# Recognizing phage antitermination protein Q with a helical minibinder

A tryptophan sits at the heart of this site on phage antitermination protein Q, between a hydrophobic patch and a row of acidic side chains. The binder is a 66-residue, three-helix miniprotein that lays its second helix across both. All structures and binding outcomes here are computed, not measured.

Target sequence: MKFELETLLEWWADWSAKREDNGLGFGCSRFNRLMASGELPPRDDFRVLLPYGVDGDGIGSLVDQAICRLNPNRRQVIMVEYQRIGTQEAKAKALGITRKAYERRLSNARLNLVADLSVKKLLKAY

Starting binder: SPRLERLHQGQLRYIRTSRNPRRAYHSAKFITQLLTVKARQQGDRAAVAELERNLRELERAYRRRQ

A model of the two together, with the target as the first chain:
Amino acid sequence: MKFELETLLEWWADWSAKREDNGLGFGCSRFNRLMASGELPPRDDFRVLLPYGVDGDGIGSLVDQAICRLNPNRRQVIMVEYQRIGTQEAKAKALGITRKAYERRLSNARLNLVADLSVKKLLKAY
Amino acid sequence: SPRLERLHQGQLRYIRTSRNPRRAYHSAKFITQLLTVKARQQGDRAAVAELERNLRELERAYRRRQ
């Protein structure tokens, strides 16, 4: 069985989206008035329901930190590639760069992530 | 296993209904593969066989969305 960076990043994007909005697409500051009590919906589903000690929030946080270590341009391309639907051509246009520049940044970002010690350990451990 | 079956049915539903079936499939695949590794490490061969079968079903569900 082979773990691929692509599969991990698609899972991370899914995990990140669910965490941000509980499936509702929140990024809105006005959600704050409902959350002013300081309580967010619990994340127990990933920690409690996954057998064999699988910690989804732990893995997601690890990938988040690795993406945060990327330079801003490479981080932006990872966010756009995995969190938006569309062709790479459309994504490049949205960023105001050529498709060739987009592909180069994406390739470099993926190389950085594969070399990241935490990601490397995660992919190798499996 | 009842827990693995519940997870599998939820993942199938997600792949079949998601507006982004590619992400749904790869997300489900990652978790299924990770569980397979962990089940193997703990010697649970029946769970490994179930999870490998589940992964094939997830892939078939994804192909139908293409």
């Amino acid at each position: 069985m082979k773990f691929e960076l692509e599969t991990l990043l698609e899972w991370w994007a899914d995990w990140s989206a669910k965490r941000e909005d509980n499936g509702l697409g929140f990024g809105c500051s006005r959600f704050n008035r409902l959350m002013a009590s300081g309580e967010l919906p619990p994340r127990d589903d990933f920690r409690v329901l996954l057998p064999y000690g699988v910690d989804g929030d732990g893995i997601g946080s690890l990938v988040d930190q690795a993406i945060c270590r990327l330079n801003p341009n490479r981080r932006q391309v990872i966010m756009v590639e995995y969190q938006r639907i569309g062709t790479q051509e459309a994504k490049a246009k949205a960023l105001g760069i050529t498709r060739k520049a987009y592909e180069r940044r994406l390739s470099n970002a993926r190389l950085n992530l594969v070399a990241d010690l935490s990601v490397k350990k995660l992919l190798k451990a499996y | 296993s009842p827990r693995l079956e519940r997870l599998h049915q939820g993942q199938l539903r997600y792949i079949r209904t998601s507006r982004n079936p590619r992400r749904a499939y790869h997300s489900a695949k990652f978790i299924t593969q990770l569980l397979t590794v962990k089940a193997r490490q703990q010697g649970d061969r029946a769970a490994v066989a179930e999870l490998e079968r589940n992964l094939r079903e997830l892939e078939r569900a994804y192909r139908r969305r293409q």

The tryptophan, target W11, meets binder S27, F30 and I31. Target E6, E10 and D14 form the acidic row, and a target loop from L49 to V54 offers further nonpolar surface. Each design makes substitutions in the best design so far, initially the starting binder.

## The rim of the site and the proline loop

The first design combines N20→R, in a binder loop touching target I85, with Q33→L, on helix 2 against target M1 and F3. It is predicted to weaken binding and is set aside. Both positions keep their partners, and the arginine adds a hydrogen bond to the backbone of target Q83, so the contacts do not explain the loss.

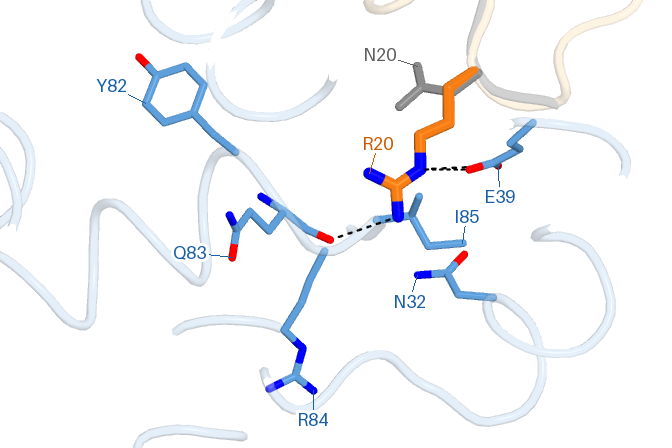
N20→R near target Q83 and I85, with the old binder overlaid on the new pose (old side chain gray, new orange, target residues blue). The close-ups each come from a single predicted structure, whose polar contacts are dashed; only those that persist from model to model count as bonds in the text.

Q33→D and L35→P replace the glutamine beside target M1 and F3 and a leucine resting on target P51 and V54. This design underperforms badly in silico. The aspartate loses F3 and the proline loses V54. Charge suits an aromatic surface poorly, and proline, lacking an amide hydrogen, may distort helix 2.

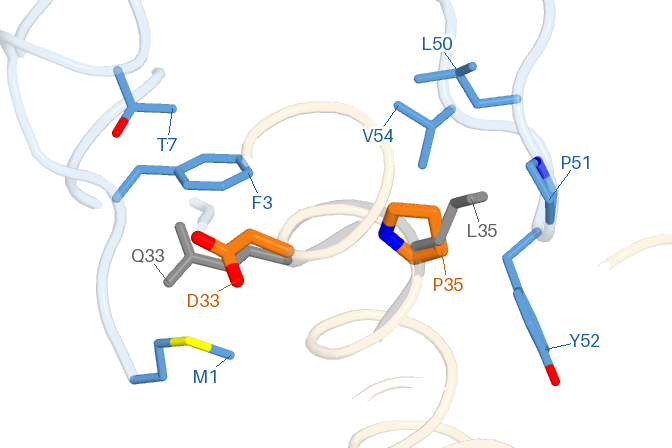
Q33→D and L35→P with target M1, F3, P51 and V54.

R3→L changes a helix 1 arginine that touches target P51 and hydrogen-bonds to the backbone of target L49, while V37→I enlarges a helix 2 valine among target M1, F3 and Y126. The pair is expected to hurt. The nonpolar contacts survive, but leucine cannot supply the hydrogen bond, a plausible cause.

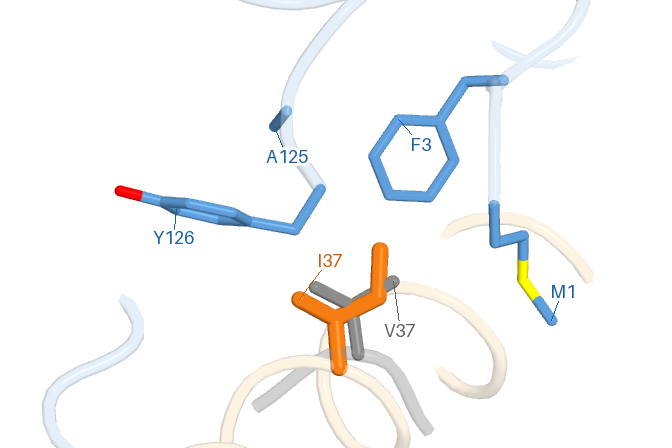
V37→I beside target M1, F3 and Y126.

## The tryptophan patch and its neighbors

Y14→R replaces a helix 1 tyrosine hydrogen-bonded to target D14, and F30→R replaces the ring nestled among target F3, T7, L8, W11 and I59. Together they are predicted to impair binding. Binder R30 turns toward target E4 and the backbone of K2, binder R14 pairs with target E10, and the binder shifts, losing the salt bridges of its R22. The hydrophobic patch probably cannot accommodate a charge.

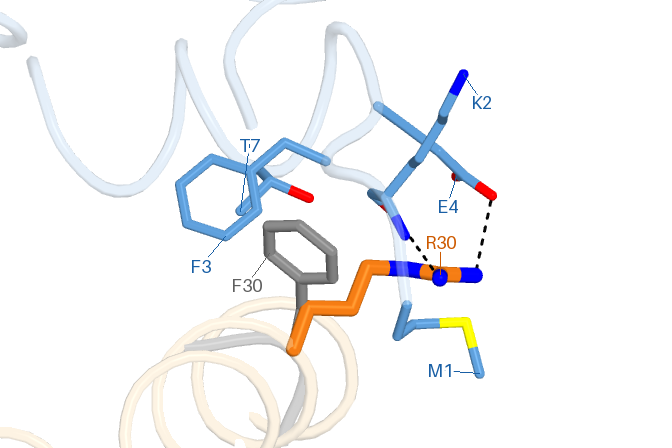
F30→R near target K2, F3 and E4, with the old binder overlaid on the new pose.

Next come K29→M, at a helix 2 lysine touching target T7, and L35→F, at the leucine on target P51 and V54. They are predicted to diminish binding sharply. The binder can no longer be placed reliably, so there are no new contacts to read. The ring may be too bulky for the loop, though losing the lysine could also matter.

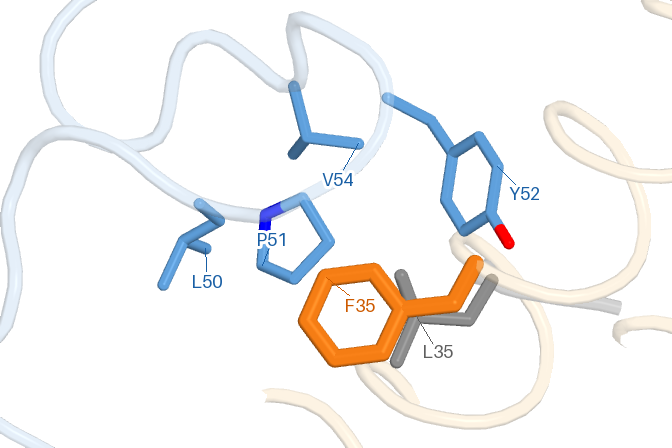
L35→F with target L50, P51, Y52 and V54.

Another design joins Y14→R, at the tyrosine on target D14, with Q33→L, at the glutamine on target M1 and F3. It is predicted to strengthen binding and becomes the best design so far. Binder R14 forms a salt bridge with D14 despite the nearby positive charge of target K18, binder L33 retains the glutamine's partners, and binder K29 pairs with target E4. Charge matching and a more hydrophobic contact may both contribute. Each substitution appeared earlier in an underperforming pair, which suggests that context matters.

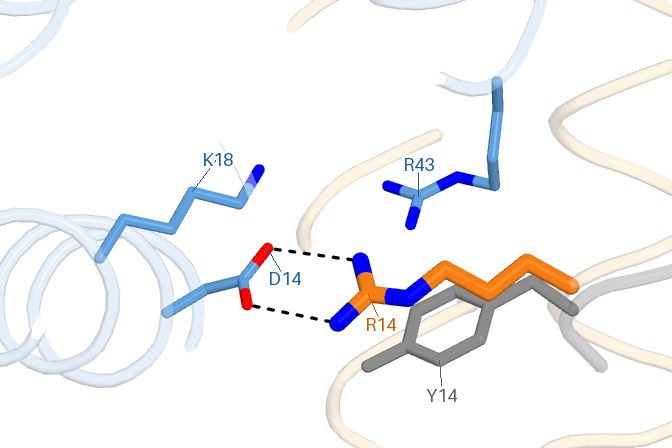
Y14→R near target D14 and K18.

With R14 and L33 in place, F30→I shrinks the side chain among target F3, L8, W11, G56 and I59, and K38→A trims a helix 2 lysine lying along target Y52 and V54. Predicted binding is essentially unchanged, and neither is kept. The isoleucine meets target F3, T7 and W11, while the alanine retains Y52. A smaller hydrophobic residue therefore seems tolerable at position 30.

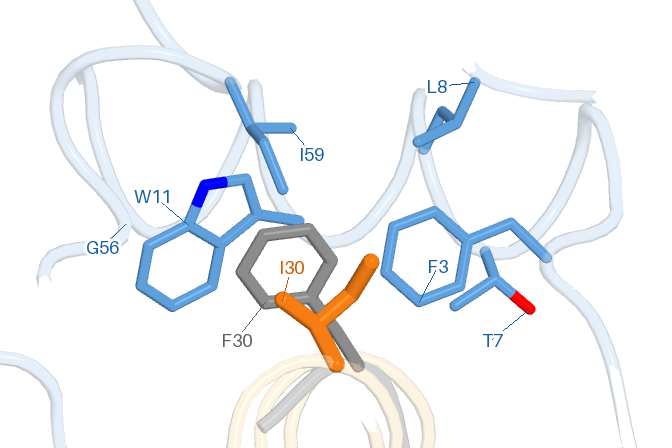
F30→I among target F3, L8, W11 and I59.

## The outer edges of the interface

N20→R, at the asparagine beside target I85, now accompanies V37→M, at a valine touching target Y126. The design outperforms the best so far in silico, and both substitutions are carried forward. The arginine again hydrogen-bonds to the backbone of target Q83, and the methionine stays on Y126. The added bond may secure the binder loop, but it also formed in the first design, so it cannot be the whole explanation.

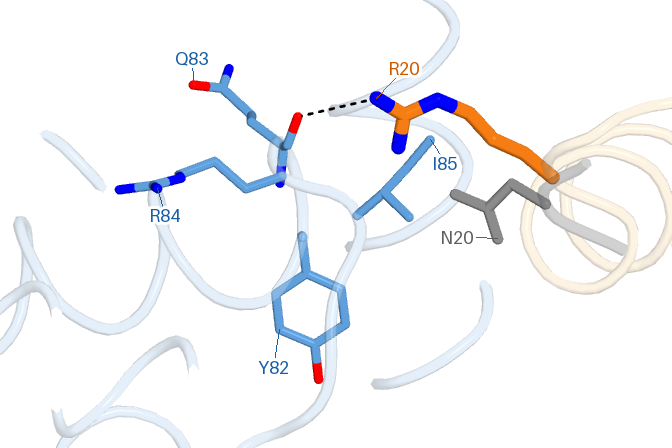
N20→R beside target Y82, Q83, R84 and I85.

T36→I and R40→E alter helix 2 near target M1, which the threonine contacts and the arginine only grazes. They are predicted to improve binding, and both are kept. Neither new side chain holds a lasting contact with the target, although binder M37 moves from target Y126 to M1. The contacts give no clear reason, and the effect may lie within the binder, since isoleucine favors a helix more than threonine does.

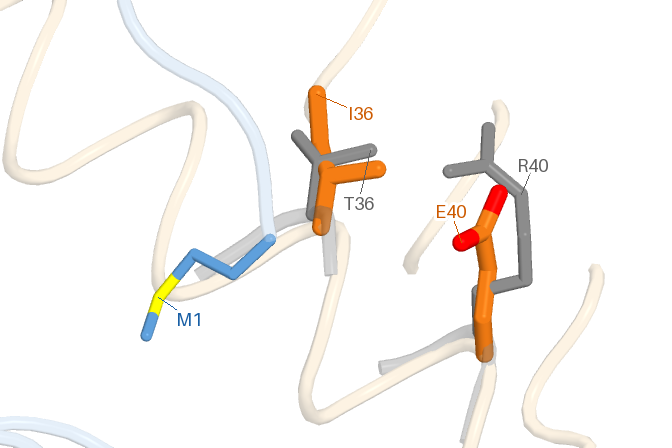
T36→I and R40→E near target M1.

R14→A removes the arginine paired with target D14, and M37→V restores valine where methionine touches target M1. This combination is expected to hurt greatly. The valine reaches target M1, F3 and Y126, but the alanine has no stable partner, and binder K29 loses its bridge to target E4. The lost charge pairs probably outweigh the extra packing.

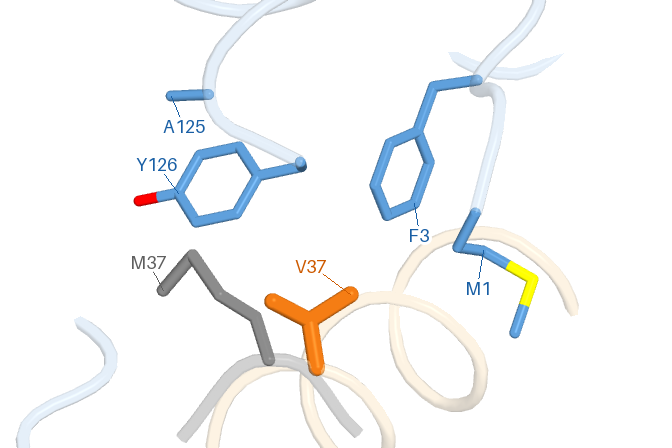
M37→V with target M1, F3 and Y126.

## The middle of helix 2

R20→Y replaces the arginine on target Q83 and I85, while F30→E replaces the phenylalanine against target W11 and its neighbors. The design is predicted to weaken binding severely, and no dependable model of the complex emerges. Burying a carboxylate in a nonpolar patch bordered by acids is likely to be costly, though the tyrosine may share the blame.

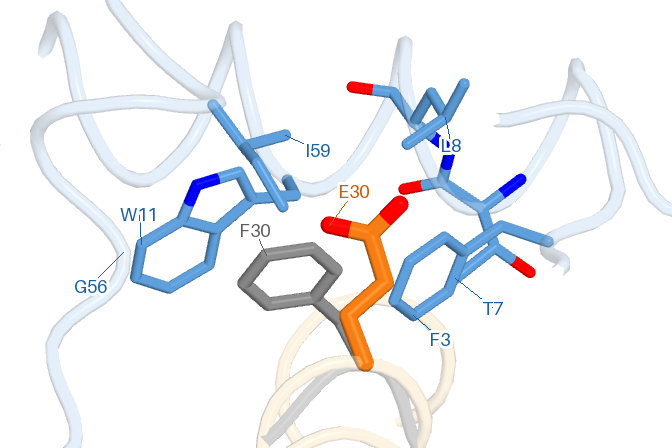
F30→E among target F3, L8, W11 and I59, with the variant overlaid on the earlier pose.

F30→Q changes the same phenylalanine, this time with L34→W, one helical turn away at a leucine touching target V54. These are predicted to impair binding greatly. The binder's position is again uncertain. A polar amide probably suits the patch poorly, and tryptophan may crowd the adjoining space.

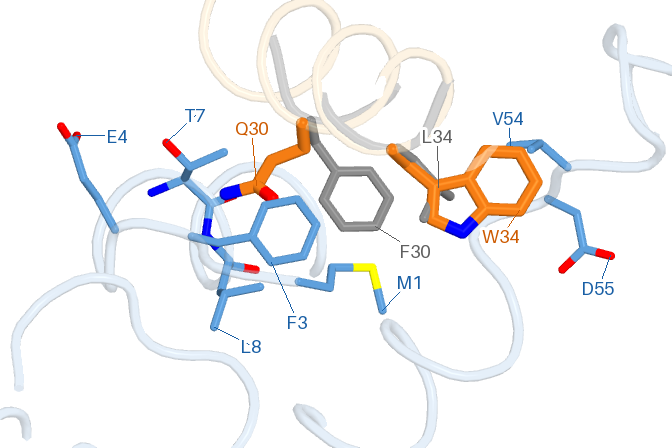
F30→Q and L34→W near target F3, L8 and V54, with the variant overlaid on the earlier pose.

L7→I alters a helix 1 contact with target L50, and H26→R replaces a histidine that lies against target E6, T7 and E10 and hydrogen-bonds to T7. The design underperforms by a wide margin in silico. The isoleucine keeps L50 and adds target P51, but the arginine merely brushes the glutamates. The T7 bond disappears, as do the bridges from binder R22 to target E6 and binder K29 to target E4. Histidine's compact fit may matter more here than added positive charge.

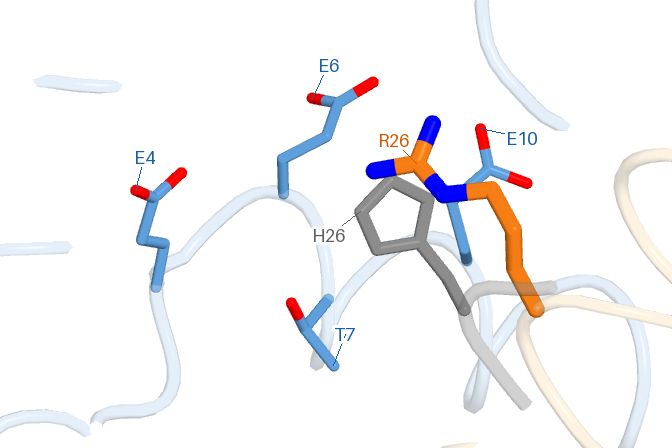
H26→R beside target E4, E6, T7 and E10.

## Along the target loop from L49 to V54

L4→R and L34→I replace leucines that touch target P51 from helix 1 and target V54 from helix 2, respectively. They are predicted to diminish binding markedly. The arginine finds no lasting partner, the isoleucine moves to target F3, L50 and P51, and the binder shifts, with its R3 losing P51 and its L7 losing L50. Either the new charge or isoleucine's branching near the backbone could disturb the fit against the loop.

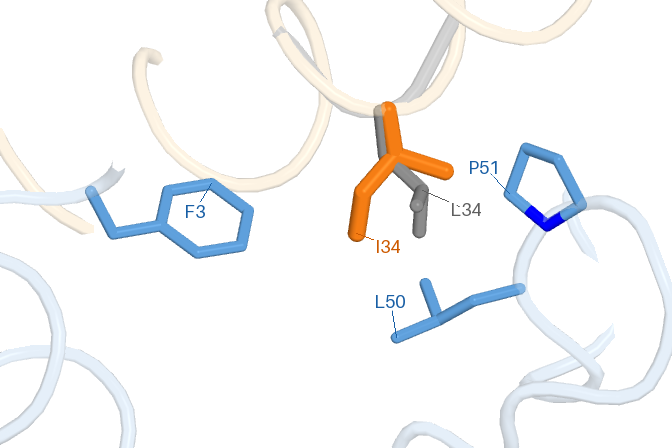
L34→I near target F3, L50 and P51, with the old binder overlaid on the new pose.

On helix 2, I31→M changes the residue spanning target W11 and L50, and Q42→G removes a side chain resting on target Y52. The pair is expected to hurt considerably. The methionine keeps L50 but trades W11 for target F46, and the glycine lets go of Y52. Poorer coverage of W11 and Y52 is a likely cause, and glycine may also loosen the helix.

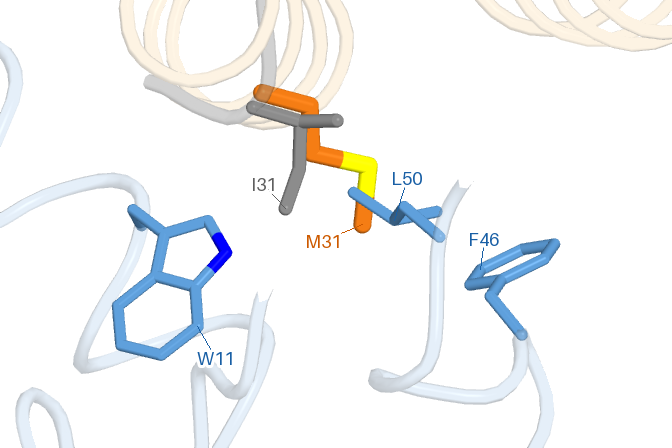
I31→M with target W11, F46 and L50.

R3→A and L35→A shorten the arginine on target L49 and P51 and the leucine on target P51 and V54. They are predicted to weaken binding. Binder A3 has no consistent contact, and binder A35 only skims target Y52. Alanine is probably too short to preserve the hold on this loop.

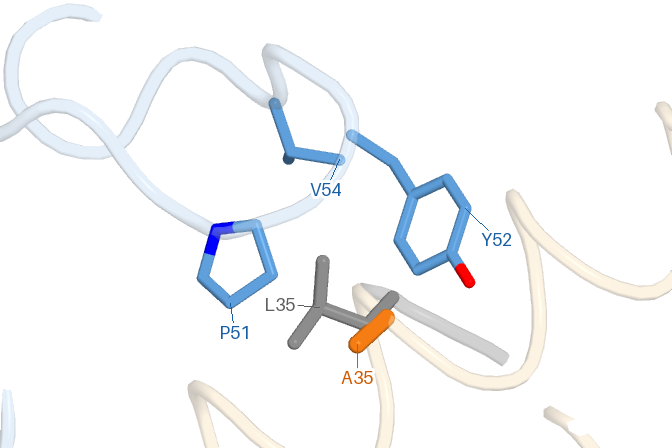
L35→A near target P51, Y52 and V54.

## The interface as a whole

The best design overall carries Y14→R, N20→R, Q33→L, T36→I, V37→M and R40→E. It far outperforms the starting binder in silico, and its interface is modelled with confidence.

Final binder: SPRLERLHQGQLRRIRTSRRPRRAYHSAKFITLLLIMKAEQQGDRAAVAELERNLRELERAYRRRQ

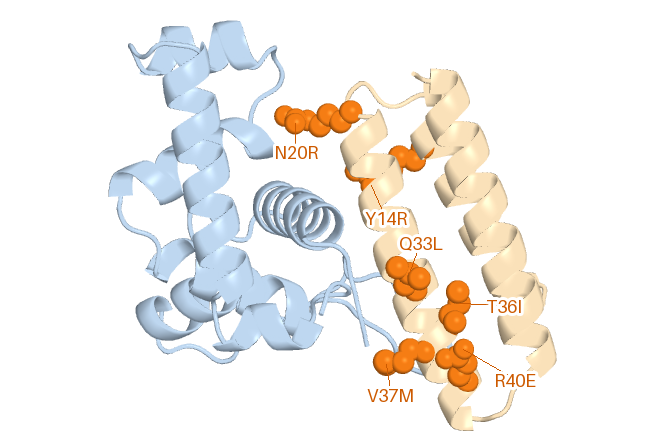
The final complex, with the target pale blue, the binder pale orange and the side chains that differ from the start as orange spheres.

Because substitutions came in pairs, the preferences of single positions are inferences. At the center, the predictions favor hydrophobic binder residues against the target's F3 and W11 patch: phenylalanine at 30, where isoleucine seems tolerated, isoleucine at 31 and leucine at 33. Along the target loop they favor binder leucines at 4, 7, 34 and 35, an arginine at 3 to bond with the backbone, and a side chain such as glutamine at 42 to cover target Y52.

Around this core, they favor binder R14, R22 and K29 opposite the target's acids, a compact hydrogen-bonding histidine at 26 and, in the final context, R20 reaching the backbone of target Q83, with binder I36, M37 and E40 at the edge near target M1. They disfavor designs with charged or polar residues at binder position 30, aromatic bulk at 34 or 35, proline or glycine in helix 2, or alanine in place of the arginines at 3 and 14.